Student: The target is a bacterial 2-haloacid dehalogenase, with this sequence: MKAIRGLFFDVGGTVFDWKNTARENIEKLAKQHGEAIDSEAFAVDWRNQMFKVHTQVRQGNLPWMNSDDMHLRALEKMKAEHPLLTHVDPVSLITSTWHRLKPFNGAPEAIDRLRTGYTVVVLTILSWESIVNSAKTAGVQWDGILSCEFLGYYKPSLQAYIKATGLLGLKPEESMMVAAHEGDLAAARQAGMHTAYVKVPEKDNMTEGFGEPEKVDFDIEAPDFETLCQKLQV

The starting minibinder has this sequence: FDKERLARAKIRQVEAELGLTGEVSEEAFEEGVKLLLEELKGAKDADEFVDKADKRVRARLKEFREEKREEEQ

Folding the sequences together gives this model.
Amino acid sequence: MKAIRGLFFDVGGTVFDWKNTARENIEKLAKQHGEAIDSEAFAVDWRNQMFKVHTQVRQGNLPWMNSDDMHLRALEKMKAEHPLLTHVDPVSLITSTWHRLKPFNGAPEAIDRLRTGYTVVVLTILSWESIVNSAKTAGVQWDGILSCEFLGYYKPSLQAYIKATGLLGLKPEESMMVAAHEGDLAAARQAGMHTAYVKVPEKDNMTEGFGEPEKVDFDIEAPDFETLCQKLQV
Amino acid sequence: FDKERLARAKIRQVEAELGLTGEVSEEAFEEGVKLLLEELKGAKDADEFVDKADKRVRARLKEFREEKREEEQ
């Protein structure tokens, strides 16, 4: 920990509560159009379909695209199964959801505290624009935002982690990946980074297309953001 | 940097990406690790090592996959 200089944060499902953000927005839109739907199931299906696109892009089976385009493709695949999508502009749904993510309680304050002792940046598969916009509306202040869309590699590719640390002028072993997802941390450890697991109030239960990891040892395991800050001595 | 850890991780990642999880024997995997480490002895840092490893591993596993498809026809 004393050698750690940079913290690299996963955000979707770690800092930002994407599932409840999406559920609430979809529920409001469904009511406006007189539709009775399971808004949580819609949100989960949407994210699952997006991760299928993400996997195809990493495999070279689809051209390179950012997460907004992946979410758009996901909605296109869902259109036949979800009548709501005949009423709602998919681009507007993406921007009103993924560009306005609500943070988990305690996360913005923890990020502020961590920035007193570390360089704190995002490392995310989500689009640069969506996280810039979400950080602004959520009041989360990062030292920087590294989106895989401009790194040229998506997590869990080793290059995503290694290139991210290099952009900050750090070695992987001077860097710590922070996430609520075991697969992200497993990949970061393989890239040579330190790892911190932070438990969130409502886990999204997504594998994020990373697959099922082997047992993963974490350098830090924190039940909440307050404990994370304490263990990182801020 | 740990060249062996990166080599092992990269091979397994490419196997999964190409739909070959569980298709490569442990003997072939270990031989691939040895070959990769020998071929990339001179890599100066993790970034160079992983970029070159990805290219070599991907080429070999695509060839392996094509050979398996032809045998299954």

Tutor: All structures and binding outcomes here are computed predictions, with nothing measured.

Student: The first variant combines A9→G, K10→E and A46→Y. Binder A9 rests on target L158 and Q190, K10 touches target L158 and hydrogen-bonds to Q159, and A46 meets target I162. Is predicted binding weaker or stronger?

Tutor: Much weaker, so the starting design remains the parent, the one we build on. The variant has no reliable placement on the target. Glycine may loosen the first helix, glutamate reverses a charge, and tyrosine may crowd its neighbours, but their effects can't be separated.

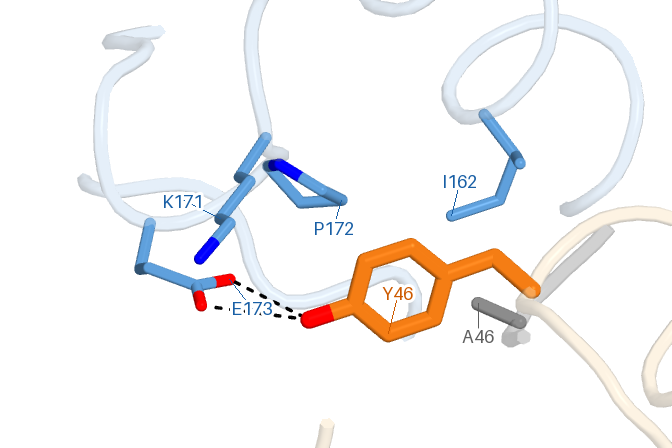
Binder A46→Y beside target I162, K171, P172 and E173, with the old side chain gray, the new one orange and target residues blue. In every panel, a dashed line is a polar contact in that particular model; the text goes by what most predictions agree on, which may be fewer bonds.

Student: Binder R5, in the first helix, hydrogen-bonds to the backbone of target Q190. Does R5→H make the binder stickier?

Tutor: No, it is predicted to be less sticky, and the parent stays. Its position on the target becomes uncertain. Perhaps the shorter histidine reaches that backbone less easily here.

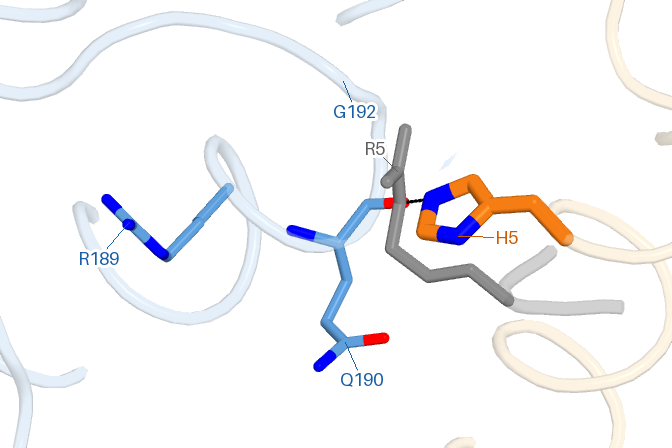
Binder R5→H near target R189, Q190 and G192.

Student: Binder V57, in the third helix, has no lasting contact with the target. With V57→A, is binding tightened or loosened?

Tutor: Tightened, by the look of the prediction, so this becomes the parent. Alanine makes no lasting contact either, and binder E17 loses a backbone hydrogen bond with target Q59. The contacts don't explain the gain.

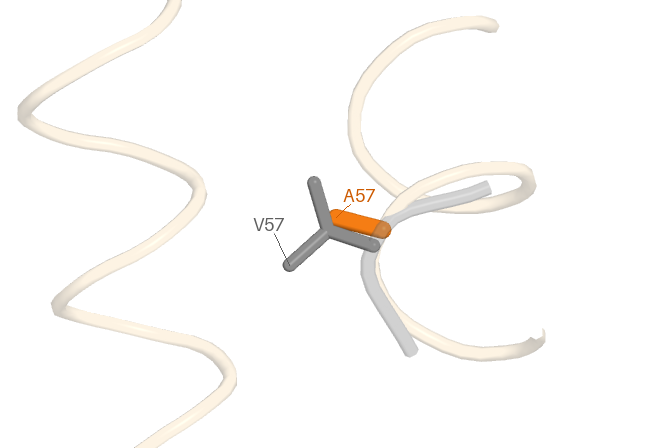
Binder V57→A, with no target residue close enough to draw.

Student: In this parent, binder R5 lies against target Q190. Does R5→H help or hurt here?

Tutor: It hurts predicted binding and is dropped. Histidine touches target Q190 and hydrogen-bonds to its backbone, but binder A9 and Q13 both stop pressing on target L158. That lost packing may outweigh the new bond.

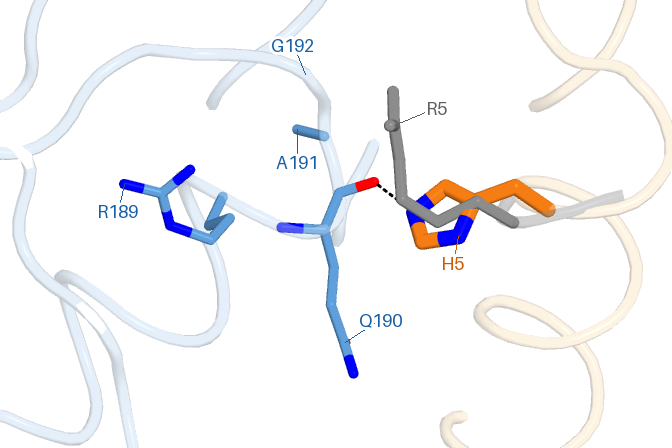
Binder R5→H beside target R189, Q190, A191 and G192.

Student: Binder D54, in the third helix, hydrogen-bonds to target Q159. What is the predicted consequence of D54→E?

Tutor: Decline, so aspartate stays. Glutamate keeps both the charge and the bond, leaving no clear explanation in the contacts. Its longer, more flexible side chain may cost more to hold in place.

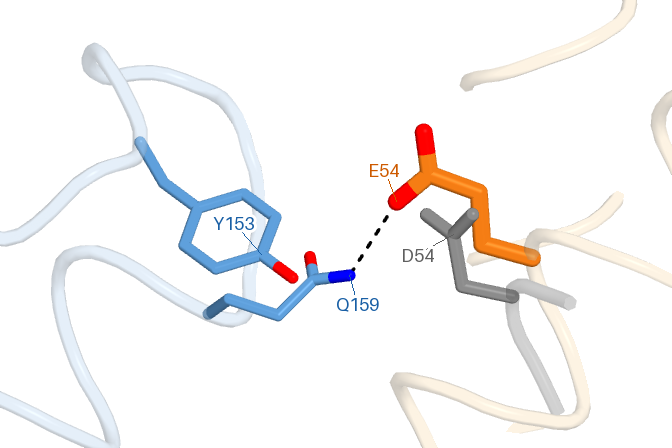
Binder D54→E with target Y153 and Q159.

Student: Binder A9 sits against target L158 and Q190. Is the binder expected to hold more weakly or strongly with A9→L?

Tutor: More weakly, and the parent stands. Leucine touches target Q190 but not L158, which binder Q13 also stops packing against, although binder D54 gains packing with target Q159. The larger side chain probably nudges the first helix out of place.

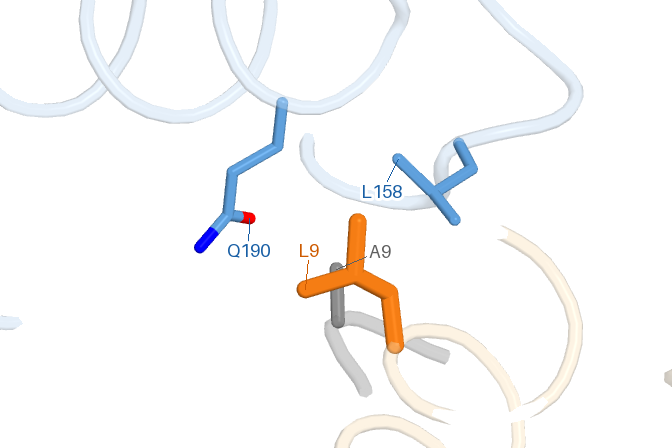
Binder A9→L next to target L158 and Q190.

Student: Binder R5, L6 and A46 touch target Q190, A191 and I162, respectively. Do R5→H, L6→V and A46→L together make it stickier?

Tutor: No, far less sticky in the prediction, so none is kept. No dependable bound arrangement emerges. Histidine alone already sets this parent back; valine's shorter reach or leucine's bulk might add to that.

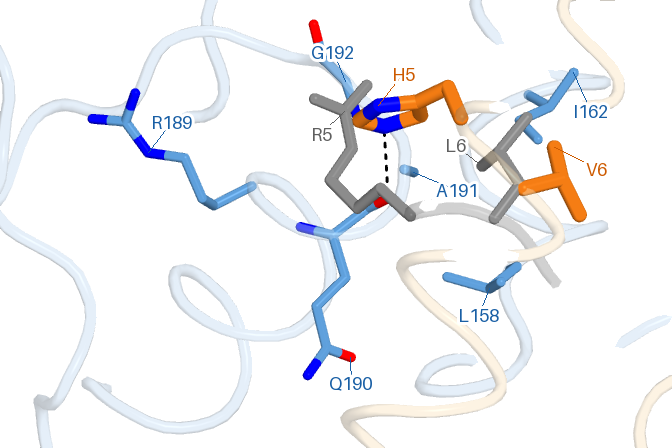
Binder R5→H and L6→V among target L158, I162, Q190 and A191.

Student: Binder K10 contacts target L158 and Q159, and A46 touches target I162. Binder Q13 hydrogen-bonds to the target backbone at P156 and L158 and leans on S157 and L158. Do K10→M, Q13→R and A46→V tighten or loosen binding?

Tutor: They loosen it, as modelled, and the parent is unchanged. The placement is too uncertain to read contacts from. Methionine cannot make lysine's side-chain hydrogen bond, and arginine may fit the backbone less neatly than glutamine, but no swap can be singled out.

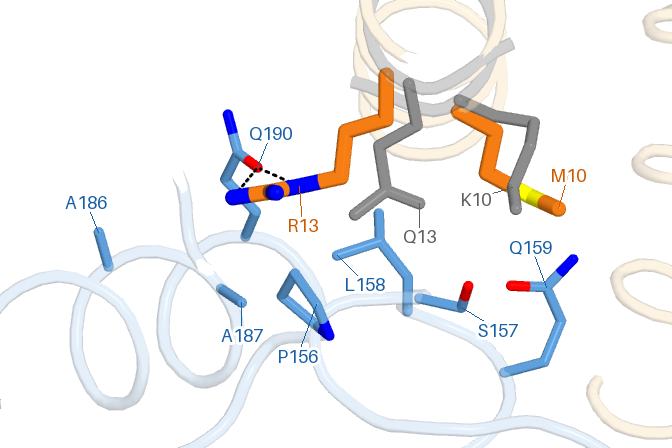
Binder Q13→R and K10→M near target P156, S157, L158 and Q159.

Student: Binder D47, in the third helix, forms a salt bridge with target K163. Does D47→L help or hurt?

Tutor: It helps predicted binding, giving a new parent. Leucine nestles against target Q159 and K163, and binder D51 gains packing with target Y153. Meanwhile, binder A9 and Q13 lose their packing with target L158 and S157, respectively. Lysine and glutamine have hydrocarbon stems, and covering these may be worth more than a salt bridge that competes with water.

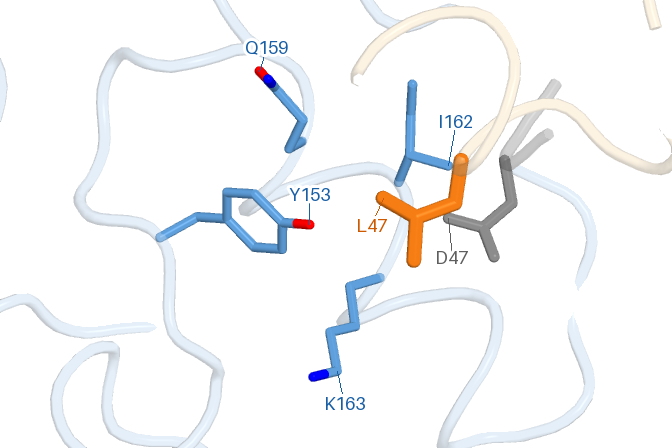
Binder D47→L with target Y153, Q159, I162 and K163.

Student: Binder E17 forms a salt bridge with target R58, L47 covers target Q159 and K163, and D51 touches and hydrogen-bonds to target Y153. What is predicted for E17→A, L47→N and D51→T?

Tutor: Decline, and a large one, so the parent stays. There is no trustworthy bound structure. Alanine cannot form the salt bridge, asparagine is polar, and threonine may miss the tyrosine, so several contacts could fail together.

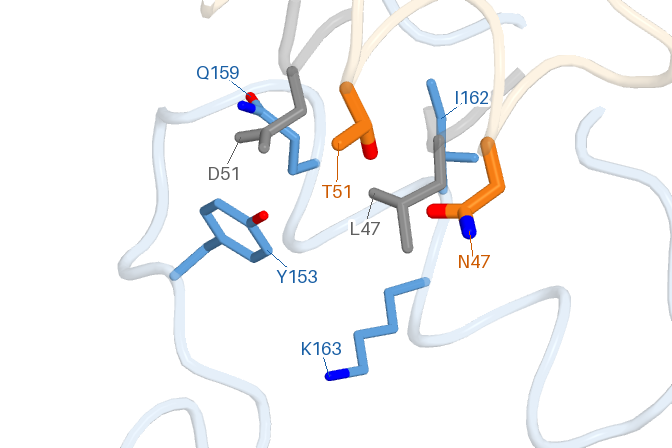
Binder L47→N and D51→T facing target Y153, Q159, I162 and K163.

Student: What about E17→A alone, replacing the partner of target R58: weaker or stronger?

Tutor: Weaker in the prediction, so glutamate is retained. The alanine's backbone hydrogen-bonds to target Q59, but that apparently doesn't make up for the missing charge pair.

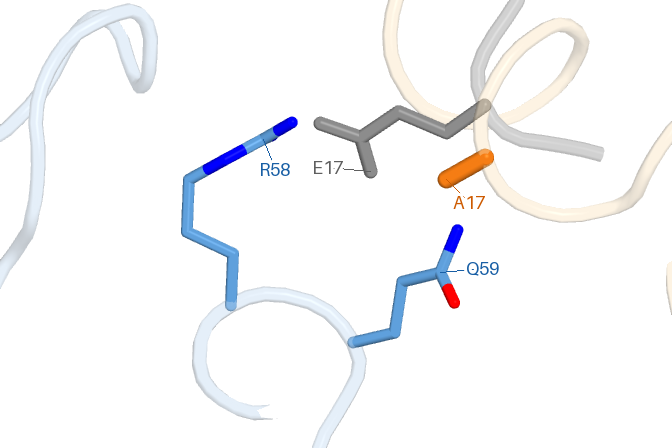
Binder E17→A beside target R58 and Q59.

Student: Binder R5 now hydrogen-bonds to the backbone of target R189, while binder A16 and E63 have no regular target partner. Do R5→H, A16→E and E63→K make it stickier?

Tutor: Yes, it is predicted to be stickier, and all three enter the parent. Binder H5 hydrogen-bonds to the backbone of target Q190, E16 grazes target F210 and G211, and K63 still has no partner. Binder Q13 also regains target S157. Since histidine alone hurts in earlier parents, its companions or the changed parent may make the difference.

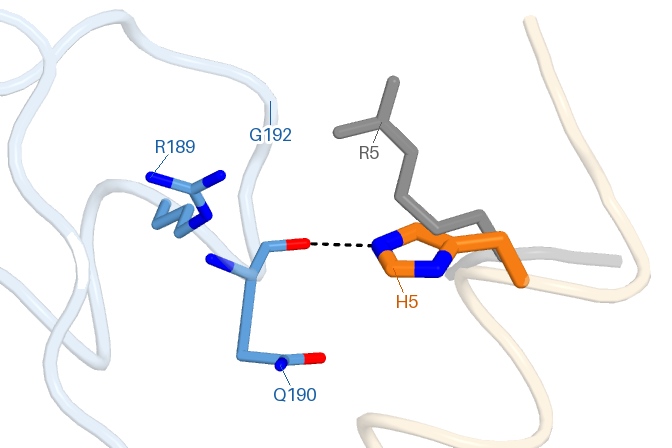
Binder R5→H alongside target R189, Q190 and G192.

Student: Binder I11 in the first helix, E23 in a loop and E70 in the third helix all lack persistent target contacts. With I11→V, E23→L and E70→A, is binding tightened or loosened?

Tutor: Seemingly neither, according to the prediction, so the parent is kept. The replacements don't engage the target either, which may be why they matter so little.

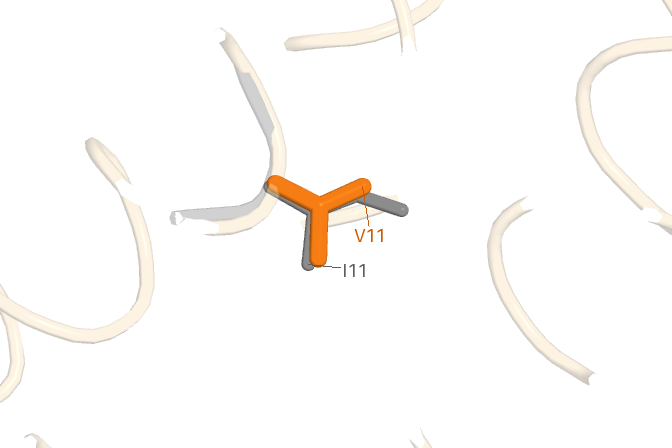
Binder I11→V, with no target residue near enough to show.

Student: Binder A46 now only brushes target I162. Does A46→W help or hurt?

Tutor: It hurts computed binding, and alanine stays. For all its size, tryptophan also just grazes target I162. Binder F1 gains contact with target A191 and G192, while binder Q13 loses target S157, suggesting that the bulky ring shifts the binder.

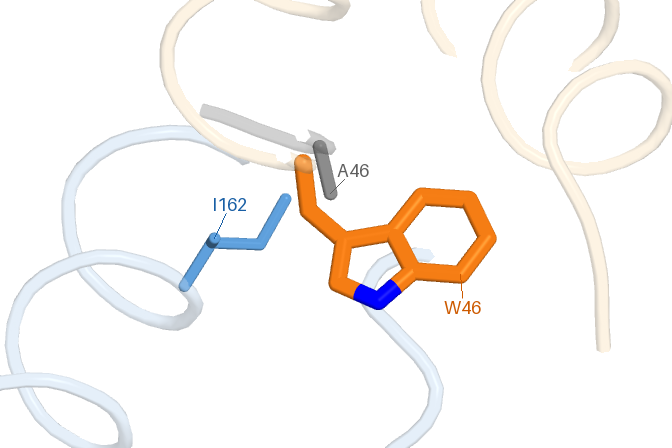
Binder A46→W next to target I162.

Student: Binder E26, L36 and L40, in the second helix, have no sustained contact with the target. What is predicted for E26→Q, L36→A and L40→A?

Tutor: Improvement, and all three are carried forward. None engages the target, but binder K10 gains a hydrogen bond to target S157 and packing with Q159. Binder Q13 settles against target L158, while binder V50 leaves target I162. The swaps may act indirectly by adjusting how the helices sit, though their separate shares are unknown.

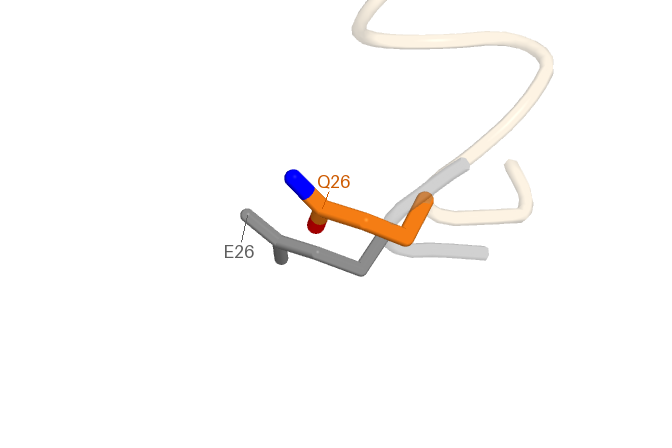
Binder E26→Q, with no target residue within drawing range.

Student: Which design comes out best overall?

Tutor: That latest parent, which has a confidently modelled interface and is predicted to bind far better than the start. It carries R5→H, A16→E, E26→Q, L36→A, L40→A, D47→L, V57→A and E63→K: FDKEHLARAKIRQVEEELGLTGEVSQEAFEEGVKLALEEAKGAKDALEFVDKADKRARARLKKFREEKREEEQ

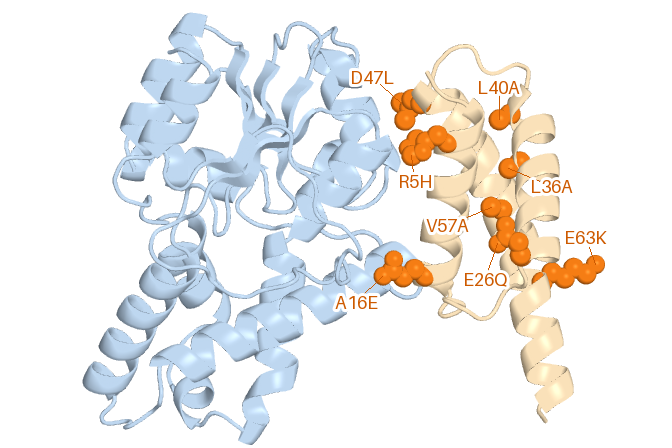
The final complex, with the target pale blue, the binder pale orange and side chains that differ from the start as orange spheres.

Student: So what does this target want from a binder?

Tutor: The predictions favor an interface carried by the first and third helices. On the first, they favor lysine at 10, bonding to target S157 and Q159; glutamine at 13, bonding to the target backbone at P156 and L158; and an acid at 17, pairing with target R58. Histidine at 5 meets target Q190, though it is favored only in combination with other swaps.

On the third helix, they favor a hydrophobic leucine at 47 against target Y153, Q159 and K163. Valine at 50 rests on target Q159, and short acids at 51 and 54 hydrogen-bond to it, with 51 also bonding to target Y153. Support for binder positions 10, 13, 50 and 51 is less direct, since none is swapped alone.

The predictions argue against bulk at binder positions 9 and 46, a longer acid at 54, and losing the charge at 17.